How a nanobody covers a mixed greasy and charged surface

The surface this nanobody covers is a shallow, mixed one: greasy side chains lie beside charged ones, and a helix end runs into a loop whose backbone is open to hydrogen bonds. It belongs to an ArsR family transcriptional regulator from unclassified Hahella; the family is best known for small DNA-binding repressors, many of which respond to metals. Every structure and every effect described here is computed, not measured: the effects rest on how a structure prediction model scores the interface.

The target, which may be one domain of a longer protein, reads: MDTEQEEEVKIIARQIFEYLQSHPSAADSLQGVMRWWLAGEAVSSRERVLRALESLVREGVVGRRSISDGGVIFYSLEKL
The starting nanobody reads: EVQLVESGGGLVQAGGSLRLSCVASGIDIETSLMAWYRQPPGNERDWVATIVGSFTNAADSVKGRFTVSRDNAKNTLYLQMNSLEPEDTATYYCWDWFNKIWGQGTLVTVSS

The predicted pose of the binder on its target:
Amino acid sequence: MDTEQEEEVKIIARQIFEYLQSHPSAADSLQGVMRWWLAGEAVSSRERVLRALESLVREGVVGRRSISDGGVIFYSLEKL
Amino acid sequence: EVQLVESGGGLVQAGGSLRLSCVASGIDIETSLMAWYRQPPGNERDWVATIVGSFTNAADSVKGRFTVSRDNAKNTLYLQMNSLEPEDTATYYCWDWFNKIWGQGTLVTVSS
Repeated sequence: MDTEQEEEVKIIARQIFEYLQSHPSAADSLQGVMRWWLAGEAVSSRERVLRALESLVREGVVGRRSISDGGVIFYSLEKL
Repeated sequence: EVQLVESGGGLVQAGGSLRLSCVASGIDIETSLMAWYRQPPGNERDWVATIVGSFTNAADSVKGRFTVSRDNAKNTLYLQMNSLEPEDTATYYCWDWFNKIWGQGTLVTVSS
């Protein structure tokens, strides 16, 4: 639909993967990913970061886990 | 310009093995997220396995039986499929996540 949004989602996903390769034990919520994994980068909307994370979940690279009875979602490298 | 070409599919009996190949051109697979998907007859494409950097993972249904790998010098992605079951019958597709490019697919038929 929006080619510029799709390109940004690709860039964000690559940045997330590159961060996880350097920090294989990292785990954080969406807000933590935006704050710490993408710090110093051109930060996109929460929606685009979420789309990037979810695309990596679909590809089996990122794992998604609920913490505190499903109240908080955390992302990490799938084999964590 | 980017092209992915799968090969290695065929008819195999249950319990058998096959190795699929996906030769890439126009991209460097070493720096991309590469995956295998499969589409069983009459169904949607399902994720099978992914390789990116040194990380690999496979769907629970194929873990321990299927292994994704690549040869960077040949720019080729592989899927080693062991202990094949009739449920593995599908067209298998190579996927480059970064460029959003699919191969044409290679058919694997597992007979009992």

Residues are numbered straight along each chain, not by an antibody scheme. In the starting model, the binder's Phe55, in CDR2, lies over the target's Gly60, Val61 and Leu77. Its Trp95, in CDR3, hydrogen-bonds to the target's Glu59, as does the framework residue Tyr37. Next to it in CDR3, Trp97 and Phe98 reach the helix that carries the target's Lys10, Ala13 and Arg14. Each round applies one or more substitutions to the current lead, the best design so far, and asks what the model expects.

Problem: The first round is S54D + T56I + W97K. In the binder's CDR2, Ser54 only grazes the target's Gln21 and Thr56 has no lasting contact. In CDR3, Trp97 lies against the target's Lys10, Ala13, Ser55 and Glu59. Would you keep the S54D + T56I + W97K variant or drop it?

Solution: Keep it; binding is predicted to improve. Lys97 now hydrogen-bonds to the target's Ser55 and forms a salt bridge with its Glu59, though the like-charged Arg58 is close by. Ile56 grazes Leu80, and Asp54 touches nothing steadily. Elsewhere, the binder's Leu33 moves off Glu59 and its Val52 off Val61. The opposite charges of Lys97 and Glu59 may help, but three substitutions came together and none can claim the gain. All three are carried forward in the new current lead.

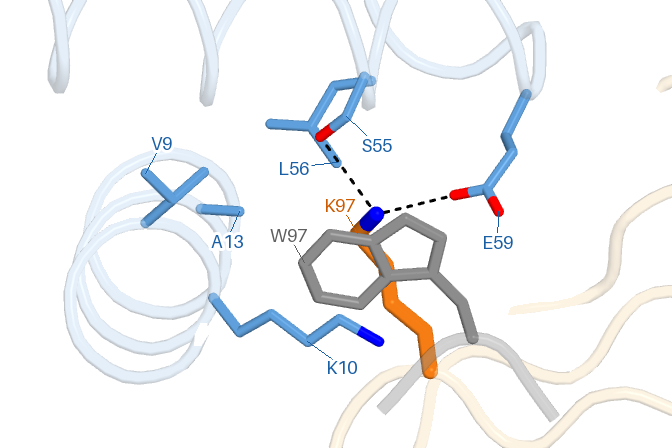
Close-up of W97K with the target's Lys10, Ser55, Leu56 and Glu59 among the residues drawn; the old side chain is gray, the new one orange and the target blue. Each close-up shows one of several predicted models, with close polar atoms joined by dashes; the text goes by what most predictions agree on, which may be fewer bonds.

Problem: Next comes F55V + W95L. In the current lead, the binder's Phe55 covers the target's Gly60, Val61, Leu77, Glu78 and Leu80, while its Trp95 hydrogen-bonds to Glu59. Answer with up, down, or flat: how does the F55V + W95L variant affect binding?

Solution: Down, and by a wide margin, in the prediction. The model no longer settles on a placement for the binder, so there are no new contacts to read. Valine is smaller than phenylalanine, and leucine's side chain cannot hydrogen-bond to Glu59; either loss could matter, and the round does not separate them. The current lead stays.

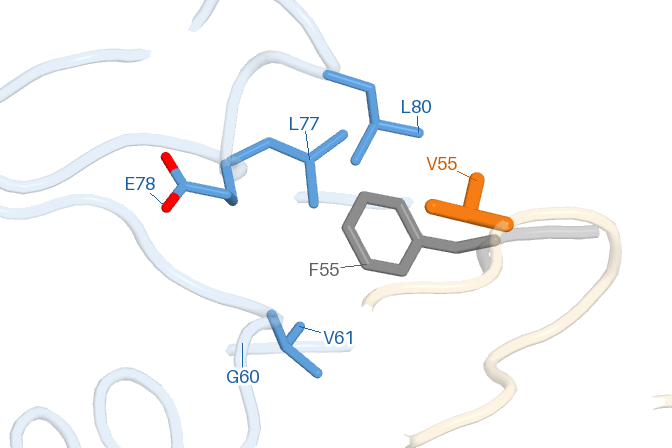
Close-up of F55V, laid onto the earlier design's pose, with the target's Val61, Leu77 and Leu80 among the residues drawn.

Problem: This round is T31P + F98L. The binder's Thr31, in CDR1, just reaches the target's Arg14, and its Phe98, in CDR3, rests on the same arginine. True or false: T31P + F98L strengthens binding to the target.

Solution: False; binding is predicted to get much weaker. Again the model offers no placement it trusts. Leucine is still greasy but has no aromatic ring, which may be what Arg14 misses, though the proline could equally be at fault. The current lead is unchanged.

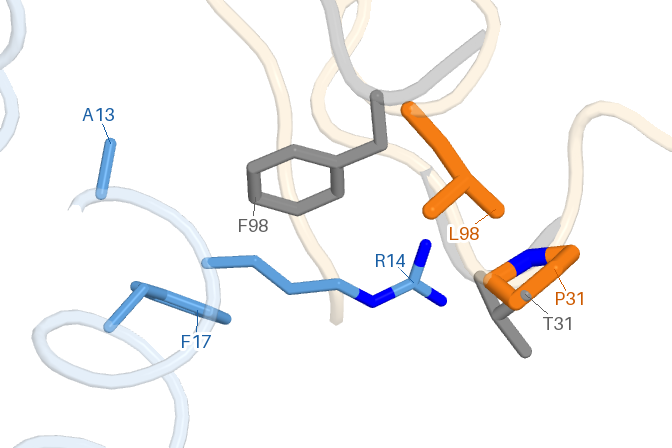
Close-up of F98L and T31P, laid onto the earlier design's pose, with the target's Ala13, Arg14 and Phe17.

Problem: Here a single substitution, F55R, is made in CDR2. The binder's Phe55 sits over the target's Gly60, Val61, Leu77, Glu78 and Leu80. Does F55R impair binding of this binder to the target?

Solution: Yes, binding is predicted to be badly impaired, and this time one substitution accounts for all of it. The binder has no reliable placement in the model. Arginine brings a charge to a largely greasy patch, which is the likely trouble; the nearby Glu78 does not appear to make up for it. The current lead stands.

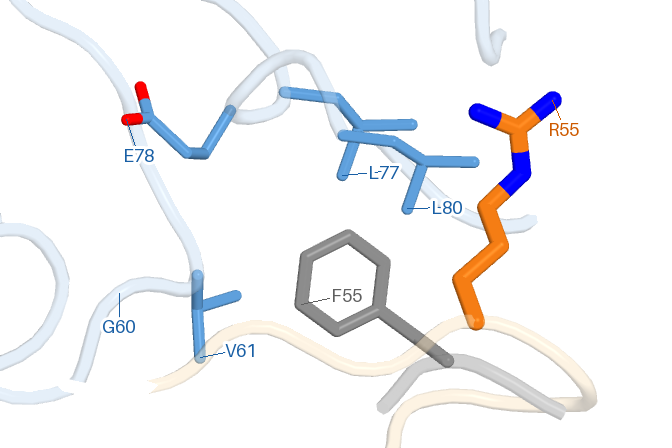
Close-up of F55R with the target's Gly60, Val61, Leu77, Glu78 and Leu80.

Problem: The round now pairs L33Q with F98W. The binder's Leu33, in CDR1, lightly touches the target's Leu56, Glu59 and Val61, and Phe98, in CDR3, lies on Arg14. Is the L33Q + F98W variant predicted to bind the target more strongly?

Solution: No, it appears to bind far more weakly. The model cannot place the binder with any certainty. Glutamine puts a polar group near Leu56 and Val61, and tryptophan is bulkier than phenylalanine; either might contribute, and the pair cannot be untangled. The current lead remains.

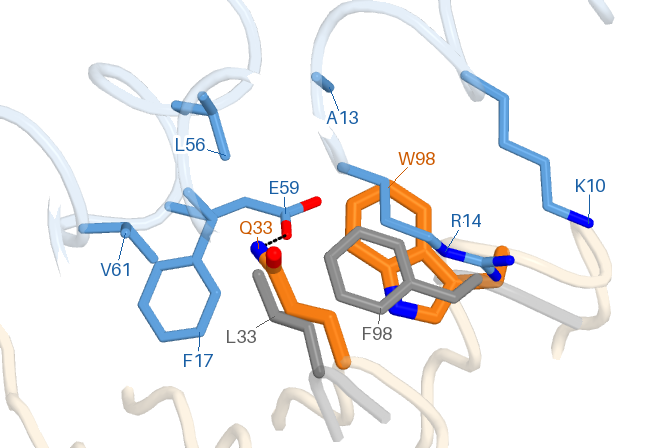
Close-up of F98W and L33Q with the target's Arg14, Phe17, Leu56, Glu59 and Val61 among the residues drawn.

Problem: F55V returns in this round, now as F55V + F98Y. The binder's Phe55 covers the target's loop residues Gly60, Val61, Leu77, Glu78 and Leu80; its Phe98 rests on Arg14. Is binding to the target preserved, improved, or reduced following F55V + F98Y?

Solution: Reduced, and heavily, according to the model, which finds no dependable placement. Valine offers less greasy surface than phenylalanine, a plausible cause, but tyrosine's added hydroxyl at position 98 cannot be ruled out. The current lead is kept as it was.

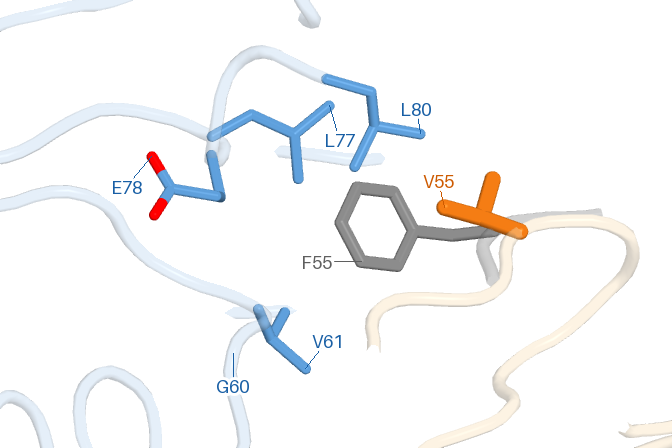
Close-up of F55V, laid onto the earlier design's pose, with the target's Gly60, Val61, Leu77, Glu78 and Leu80.

Problem: Three substitutions come together: T31Q + F55L + F98Y. The binder's Thr31 grazes the target's Arg14, its Phe98 lies against that same residue, and its Phe55 spans Gly60, Val61, Leu77, Glu78 and Leu80. Would you keep the T31Q + F55L + F98Y variant or drop it?

Solution: Drop it; binding is predicted to suffer greatly. No trustworthy placement emerges. Leucine at 55 is greasy but not aromatic, so greasiness alone may not be enough there, although the other two substitutions share the suspicion. The current lead holds.

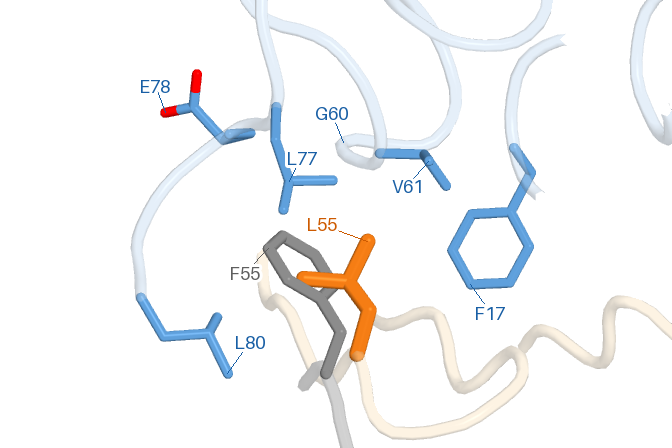
Close-up of F55L with the target's Phe17, Val61, Leu77 and Leu80 among the residues drawn.

Problem: This round changes only K100N. The binder's Lys100, in CDR3, makes no lasting contact with the target. Answer with up, down, or flat: how does the K100N variant affect binding?

Solution: Flat; predicted binding is about the same. Asn100 just brushes the target's Lys10. Nearby, the binder's Trp95 now lies against Glu59 but gives up its hydrogen bond to it. These small changes may roughly cancel. With no improvement, N100 is not carried forward.

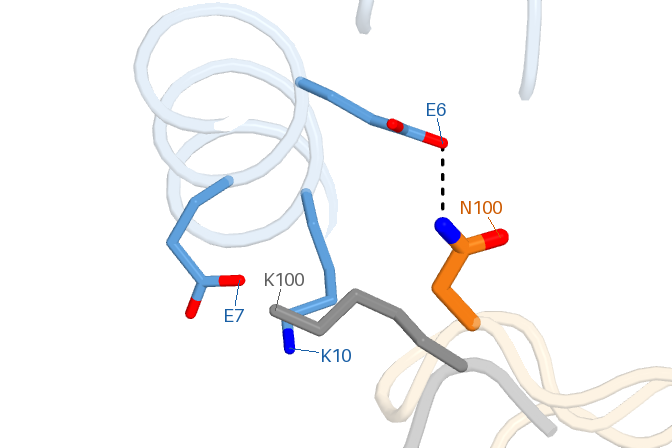
Close-up of K100N with the target's Glu6, Glu7 and Lys10.

Problem: Consider F55K + N57Q + F98Y. In CDR2, the binder's Phe55 covers the target's Gly60, Val61, Leu77, Glu78 and Leu80, while its Asn57 hydrogen-bonds to the backbone of Gly60 and rests on Leu80. In CDR3, Phe98 lies on Arg14. True or false: F55K + N57Q + F98Y strengthens binding to the target.

Solution: False; binding is predicted to become far weaker, with no clear placement for the binder. Lysine's charge suits a greasy patch poorly, which is one likely reason. Glutamine is also longer than asparagine, and the round cannot say how much each substitution costs. The current lead stays put.

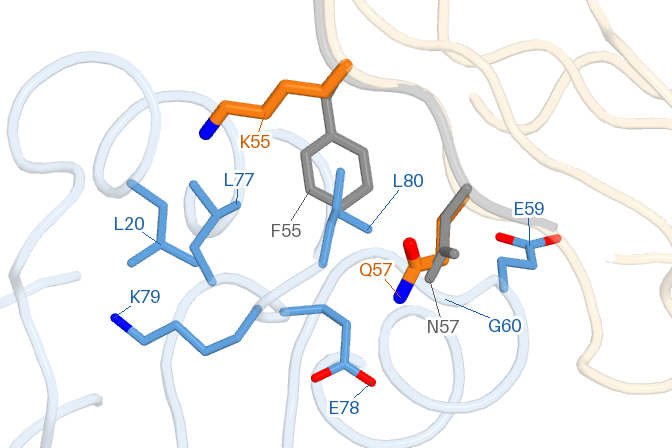
Close-up of F55K and N57Q, laid onto the earlier design's pose, with the target's Glu59, Gly60, Leu77 and Leu80 among the residues drawn.

Problem: Now L33R + W95E + F98L. The binder's Leu33 lightly touches the target's Leu56, Glu59 and Val61, its Trp95 hydrogen-bonds to Glu59, and its Phe98 rests on Arg14. Does L33R + W95E + F98L impair binding of this binder to the target?

Solution: Yes, the model expects binding to be severely impaired and cannot fix the binder in place. Glu95 would carry the same negative charge as the target's Glu59, a probable source of repulsion. With three substitutions at once, that remains only one candidate. The current lead is retained.

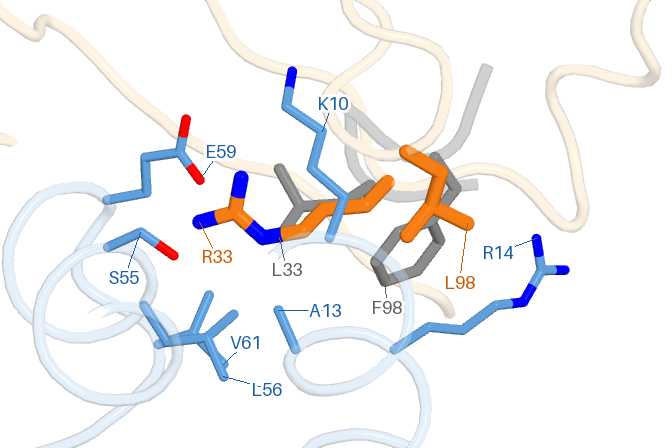
Close-up of L33R and F98L, laid onto the earlier design's pose, with the target's Arg14, Leu56, Glu59 and Val61 among the residues drawn.

Problem: The substitutions in this round are milder in chemistry: L33I + F55Y + F98Y. In the binder, Leu33 grazes the target's Leu56, Glu59 and Val61, Phe55 covers Gly60, Val61, Leu77, Glu78 and Leu80, and Phe98 sits on Arg14. Is the L33I + F55Y + F98Y variant predicted to bind the target more strongly?

Solution: No, it appears to bind much more weakly, and its placement is unresolved. Tyrosine keeps the aromatic ring but adds a polar hydroxyl, which may be unwelcome at a greasy contact. Without a placement, the contacts cannot confirm this or single out a culprit. The current lead is unaltered.

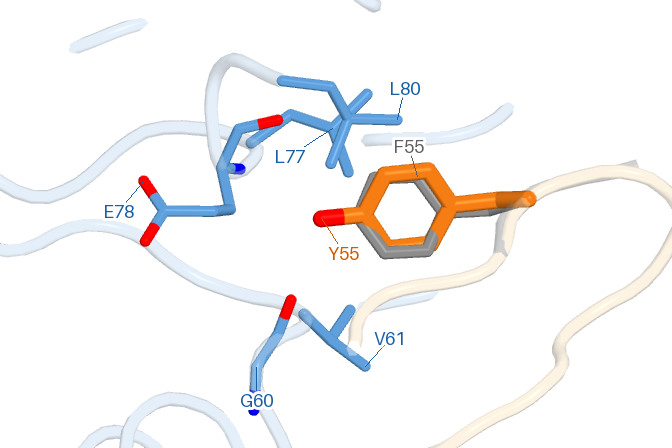
Close-up of F55Y, laid onto the earlier design's pose, with the target's Gly60, Val61, Leu77, Glu78 and Leu80.

Problem: This round is D28T + K100S. Neither the binder's Asp28, in CDR1, nor its Lys100, in CDR3, has a steady contact with the target. Is binding to the target preserved, improved, or reduced following D28T + K100S?

Solution: Improved, in the prediction. Ser100 now hydrogen-bonds to the target's Lys10, while Thr28 still touches nothing steadily. Replacing a lysine that shares Lys10's charge with a small polar residue is a sensible explanation, but the two substitutions were not tested apart. Both T28 and S100 join D54, I56 and K97 in the new current lead.

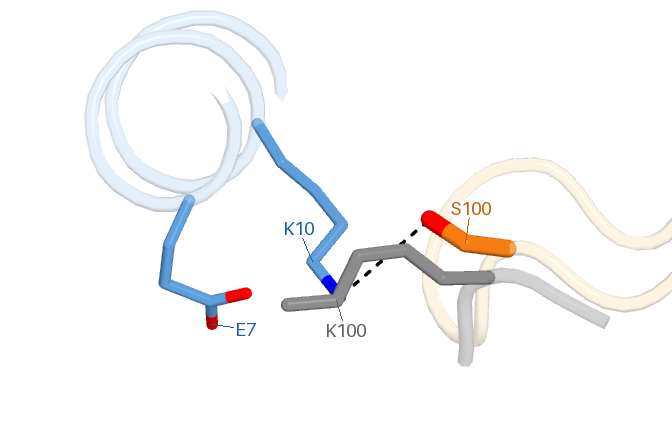
Close-up of K100S with the target's Glu7 and Lys10.

Problem: From that lead comes F55V + N99G + S100G. The binder's Phe55 lies over the target's Gly60, Val61, Leu77 and Leu80. In CDR3, its Asn99 grazes Lys10, and Ser100 hydrogen-bonds to the same lysine. Would you keep the F55V + N99G + S100G variant or drop it?

Solution: Drop it; predicted binding falls far. Val55 merely grazes the target's Glu78 and Leu80, and neither glycine holds a steady contact. The binder's Leu33 does come to rest on Val61, evidently too little to compensate. Smaller side chains probably cover less of the target, but the loss cannot be divided among the three. The current lead is unchanged.

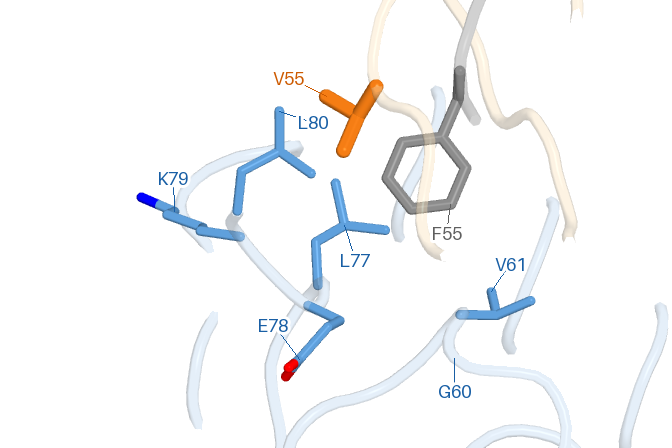
Close-up of F55V with the target's Gly60, Val61, Leu77, Glu78, Lys79 and Leu80.

Problem: K97R stands alone in this round. The binder's Lys97, in CDR3, hydrogen-bonds to the target's Ser55, lies against Leu56 and Glu59, and forms a salt bridge with Glu59. Answer with up, down, or flat: how does the K97R variant affect binding?

Solution: Down, and steeply, by the model's estimate. The binder loses any firm placement. Arginine keeps lysine's positive charge, so charge alone is apparently not enough at this position; the contacts do not show what goes wrong. K97 stays in the current lead.

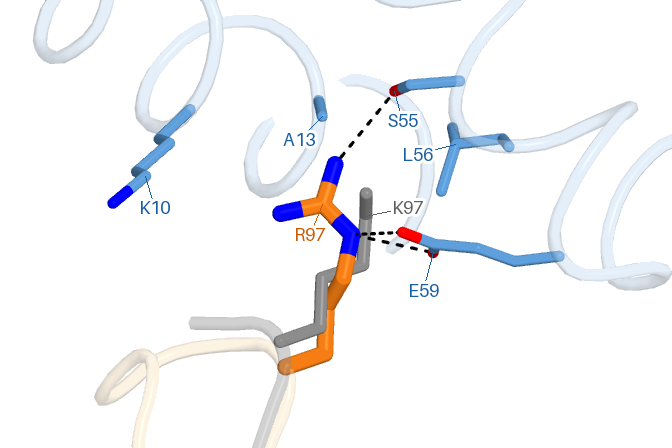
Close-up of K97R with the target's Lys10, Ala13, Ser55, Leu56 and Glu59.

Problem: Another single substitution follows, S100N. The binder's Ser100, in CDR3, hydrogen-bonds to the target's Lys10. True or false: S100N strengthens binding to the target.

Solution: False; binding is predicted to get much weaker. Asn100 lies against the target's Lys10 but no longer hydrogen-bonds to it, and the binder's Trp95 exchanges its hydrogen bond to Glu59 for simple contact. Two lost polar links may explain the direction, though hardly so large a drop. S100 is kept.

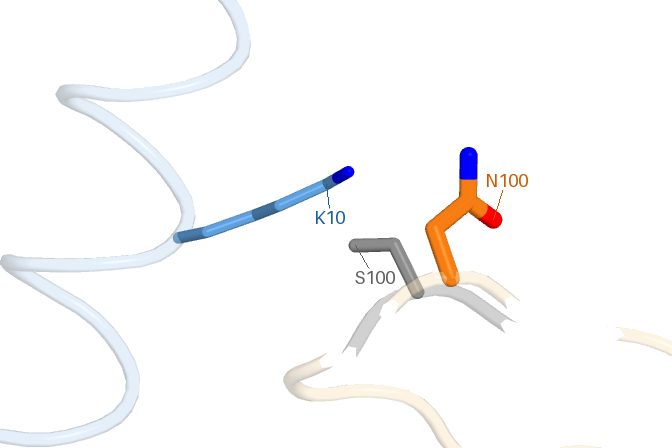
Close-up of S100N with the target's Lys10.

Problem: The pair F55N + W95P touches both loops. The binder's Phe55, in CDR2, covers the target's Gly60, Val61, Leu77 and Leu80; its Trp95, in CDR3, hydrogen-bonds to Glu59. Does F55N + W95P impair binding of this binder to the target?

Solution: Yes, binding is predicted to be strongly impaired. Asn55 only skims the target's Glu78 and Lys79, and Pro95 has no steady contact. The binder's Lys97 also loses its hydrogen bond to Ser55 and its packing against Leu56 and Glu59. Thr31 gains a backbone hydrogen bond to Gln21, and Leu33 settles on Val61, without rescuing the design. Asparagine is small and polar where the patch is greasy, a likely factor, but proline shares the blame. The current lead remains in place.

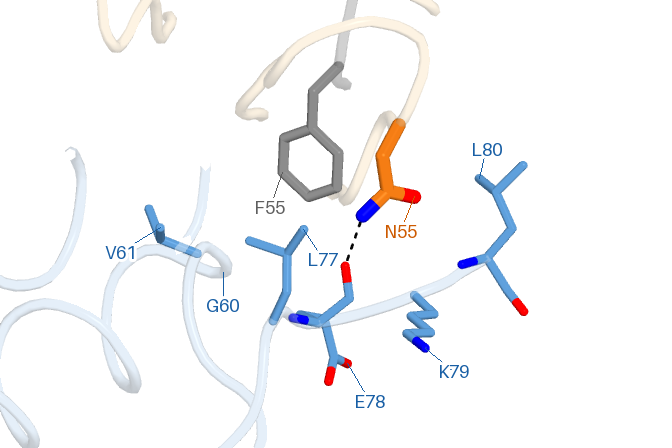
Close-up of F55N with the target's Gly60, Val61, Leu77, Glu78, Lys79 and Leu80.

Problem: W95K + K97Q alters two CDR3 positions. The binder's Trp95 hydrogen-bonds to the target's Glu59; its Lys97 forms a salt bridge with that residue, hydrogen-bonds to Ser55 and lies against Leu56. Is the W95K + K97Q variant predicted to bind the target more strongly?

Solution: No, it appears to bind far more weakly, and the model cannot say where the binder sits. Uncharged glutamine cannot keep the salt bridge to Glu59, which may contribute. Lys95 brings a positive charge of its own, evidently no substitute for what was there. The two effects stay entangled, and the current lead is kept.

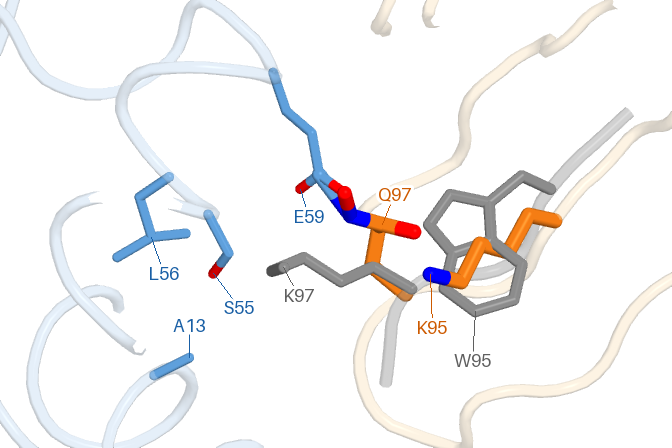
Close-up of K97Q and W95K with the target's Ala13, Ser55, Leu56 and Glu59.

Problem: Position 97 is tested alone again, with K97F. The binder's Lys97 hydrogen-bonds to the target's Ser55, lies against Leu56 and Glu59, and holds a salt bridge with Glu59. Is binding to the target preserved, improved, or reduced following K97F?

Solution: Improved, in the prediction, and the credit belongs to this substitution. Phe97 gives up the salt bridge but lies against the target's Lys10, Ala13, Ser55, Leu56 and Glu59, and its backbone hydrogen-bonds to Lys10. The binder's Leu33 also rests on Val61, and its Trp47 hydrogen-bonds to the backbone of Glu59. The broader contact of a greasy aromatic ring probably outweighs the lost charge pair. F97 replaces K97 in the new current lead, alongside T28, D54, I56 and S100.

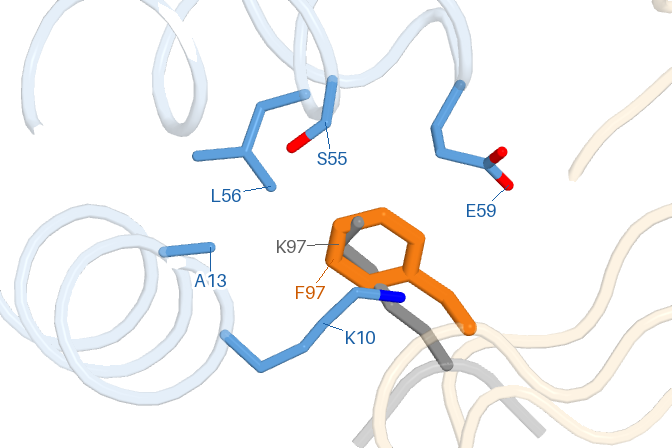
Close-up of K97F with the target's Lys10, Ala13, Ser55, Leu56 and Glu59.

Problem: The same position is changed once more, by F97G. The binder's Phe97 lies against the target's Lys10, Ala13, Ser55, Leu56 and Glu59, with a backbone hydrogen bond to Lys10. Would you keep the F97G variant or drop it?

Solution: Drop it; binding is predicted to suffer badly. Gly97 barely reaches the target's Lys10 and Glu59, and the backbone hydrogen bond is gone. Ser100 also loses its hydrogen bond to Lys10, while Leu33 shifts from Phe17 to Glu59. Glycine has no side chain to cover this surface, the simplest explanation. The current lead keeps F97.

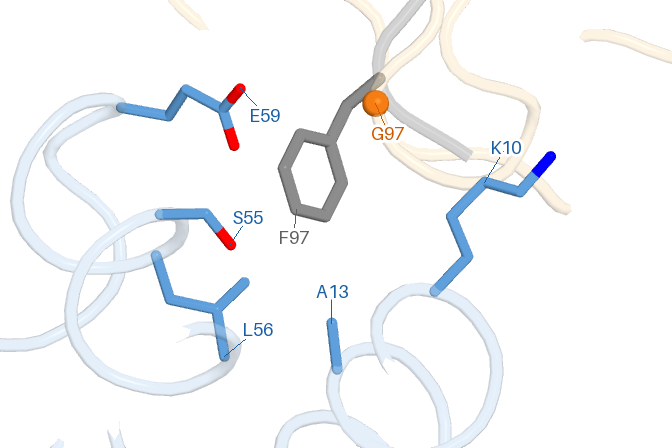
Close-up of F97G with the target's Lys10, Ala13, Ser55, Leu56 and Glu59.

The best design overall is therefore the one reached with K97F. It differs from the start by D28T, S54D, T56I, W97F and K100S, and it is predicted to bind far better than the start, with a confidently modelled interface.

The best design reads: EVQLVESGGGLVQAGGSLRLSCVASGITIETSLMAWYRQPPGNERDWVATIVGDFINAADSVKGRFTVSRDNAKNTLYLQMNSLEPEDTATYYCWDFFNSIWGQGTLVTVSS

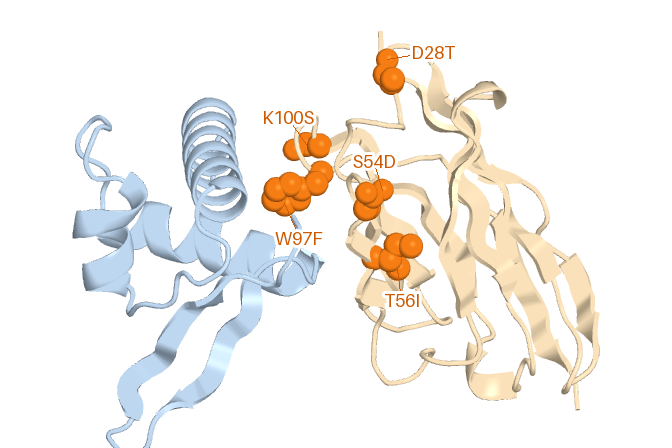
The whole complex of the best design, with the target pale blue, the binder pale orange and the side chains that differ from the start shown as orange spheres.

What does this target want from a binder? The predictions favor a large, greasy aromatic at position 55, over the target's Val61, Leu77 and Leu80. Valine, leucine, tyrosine, asparagine, lysine and arginine all accompany large predicted losses there, though only arginine was tried alone. Charge is the clearest thing to avoid.

At position 97, they favor phenylalanine against the target's Lys10, Ala13, Ser55, Leu56 and Glu59. It outdoes lysine in a direct comparison, while arginine and glycine each fail alone. The original tryptophan was never compared with phenylalanine directly.

At position 100, a serine that hydrogen-bonds to the target's Lys10 looks best. Asparagine is no better than the original lysine and much worse than serine once serine is in place.

The predictions also favor leaving Trp95, which hydrogen-bonds to the target's Glu59, and Phe98, which lies against Ala13, Arg14 and Phe17. Every design that changed either one fell sharply, but always with other substitutions, so the evidence is suggestive only. The same caution applies to Leu33, beside Phe17 and Val61, and to Asn57, which hydrogen-bonds to the backbone of Gly60.

Tyr37, Trp47 and Thr50 all hydrogen-bond to Glu59 or its backbone in the model and were never varied, so keeping them is prudent, not proven. T28, D54 and I56 came along with other substitutions, and their own worth remains open.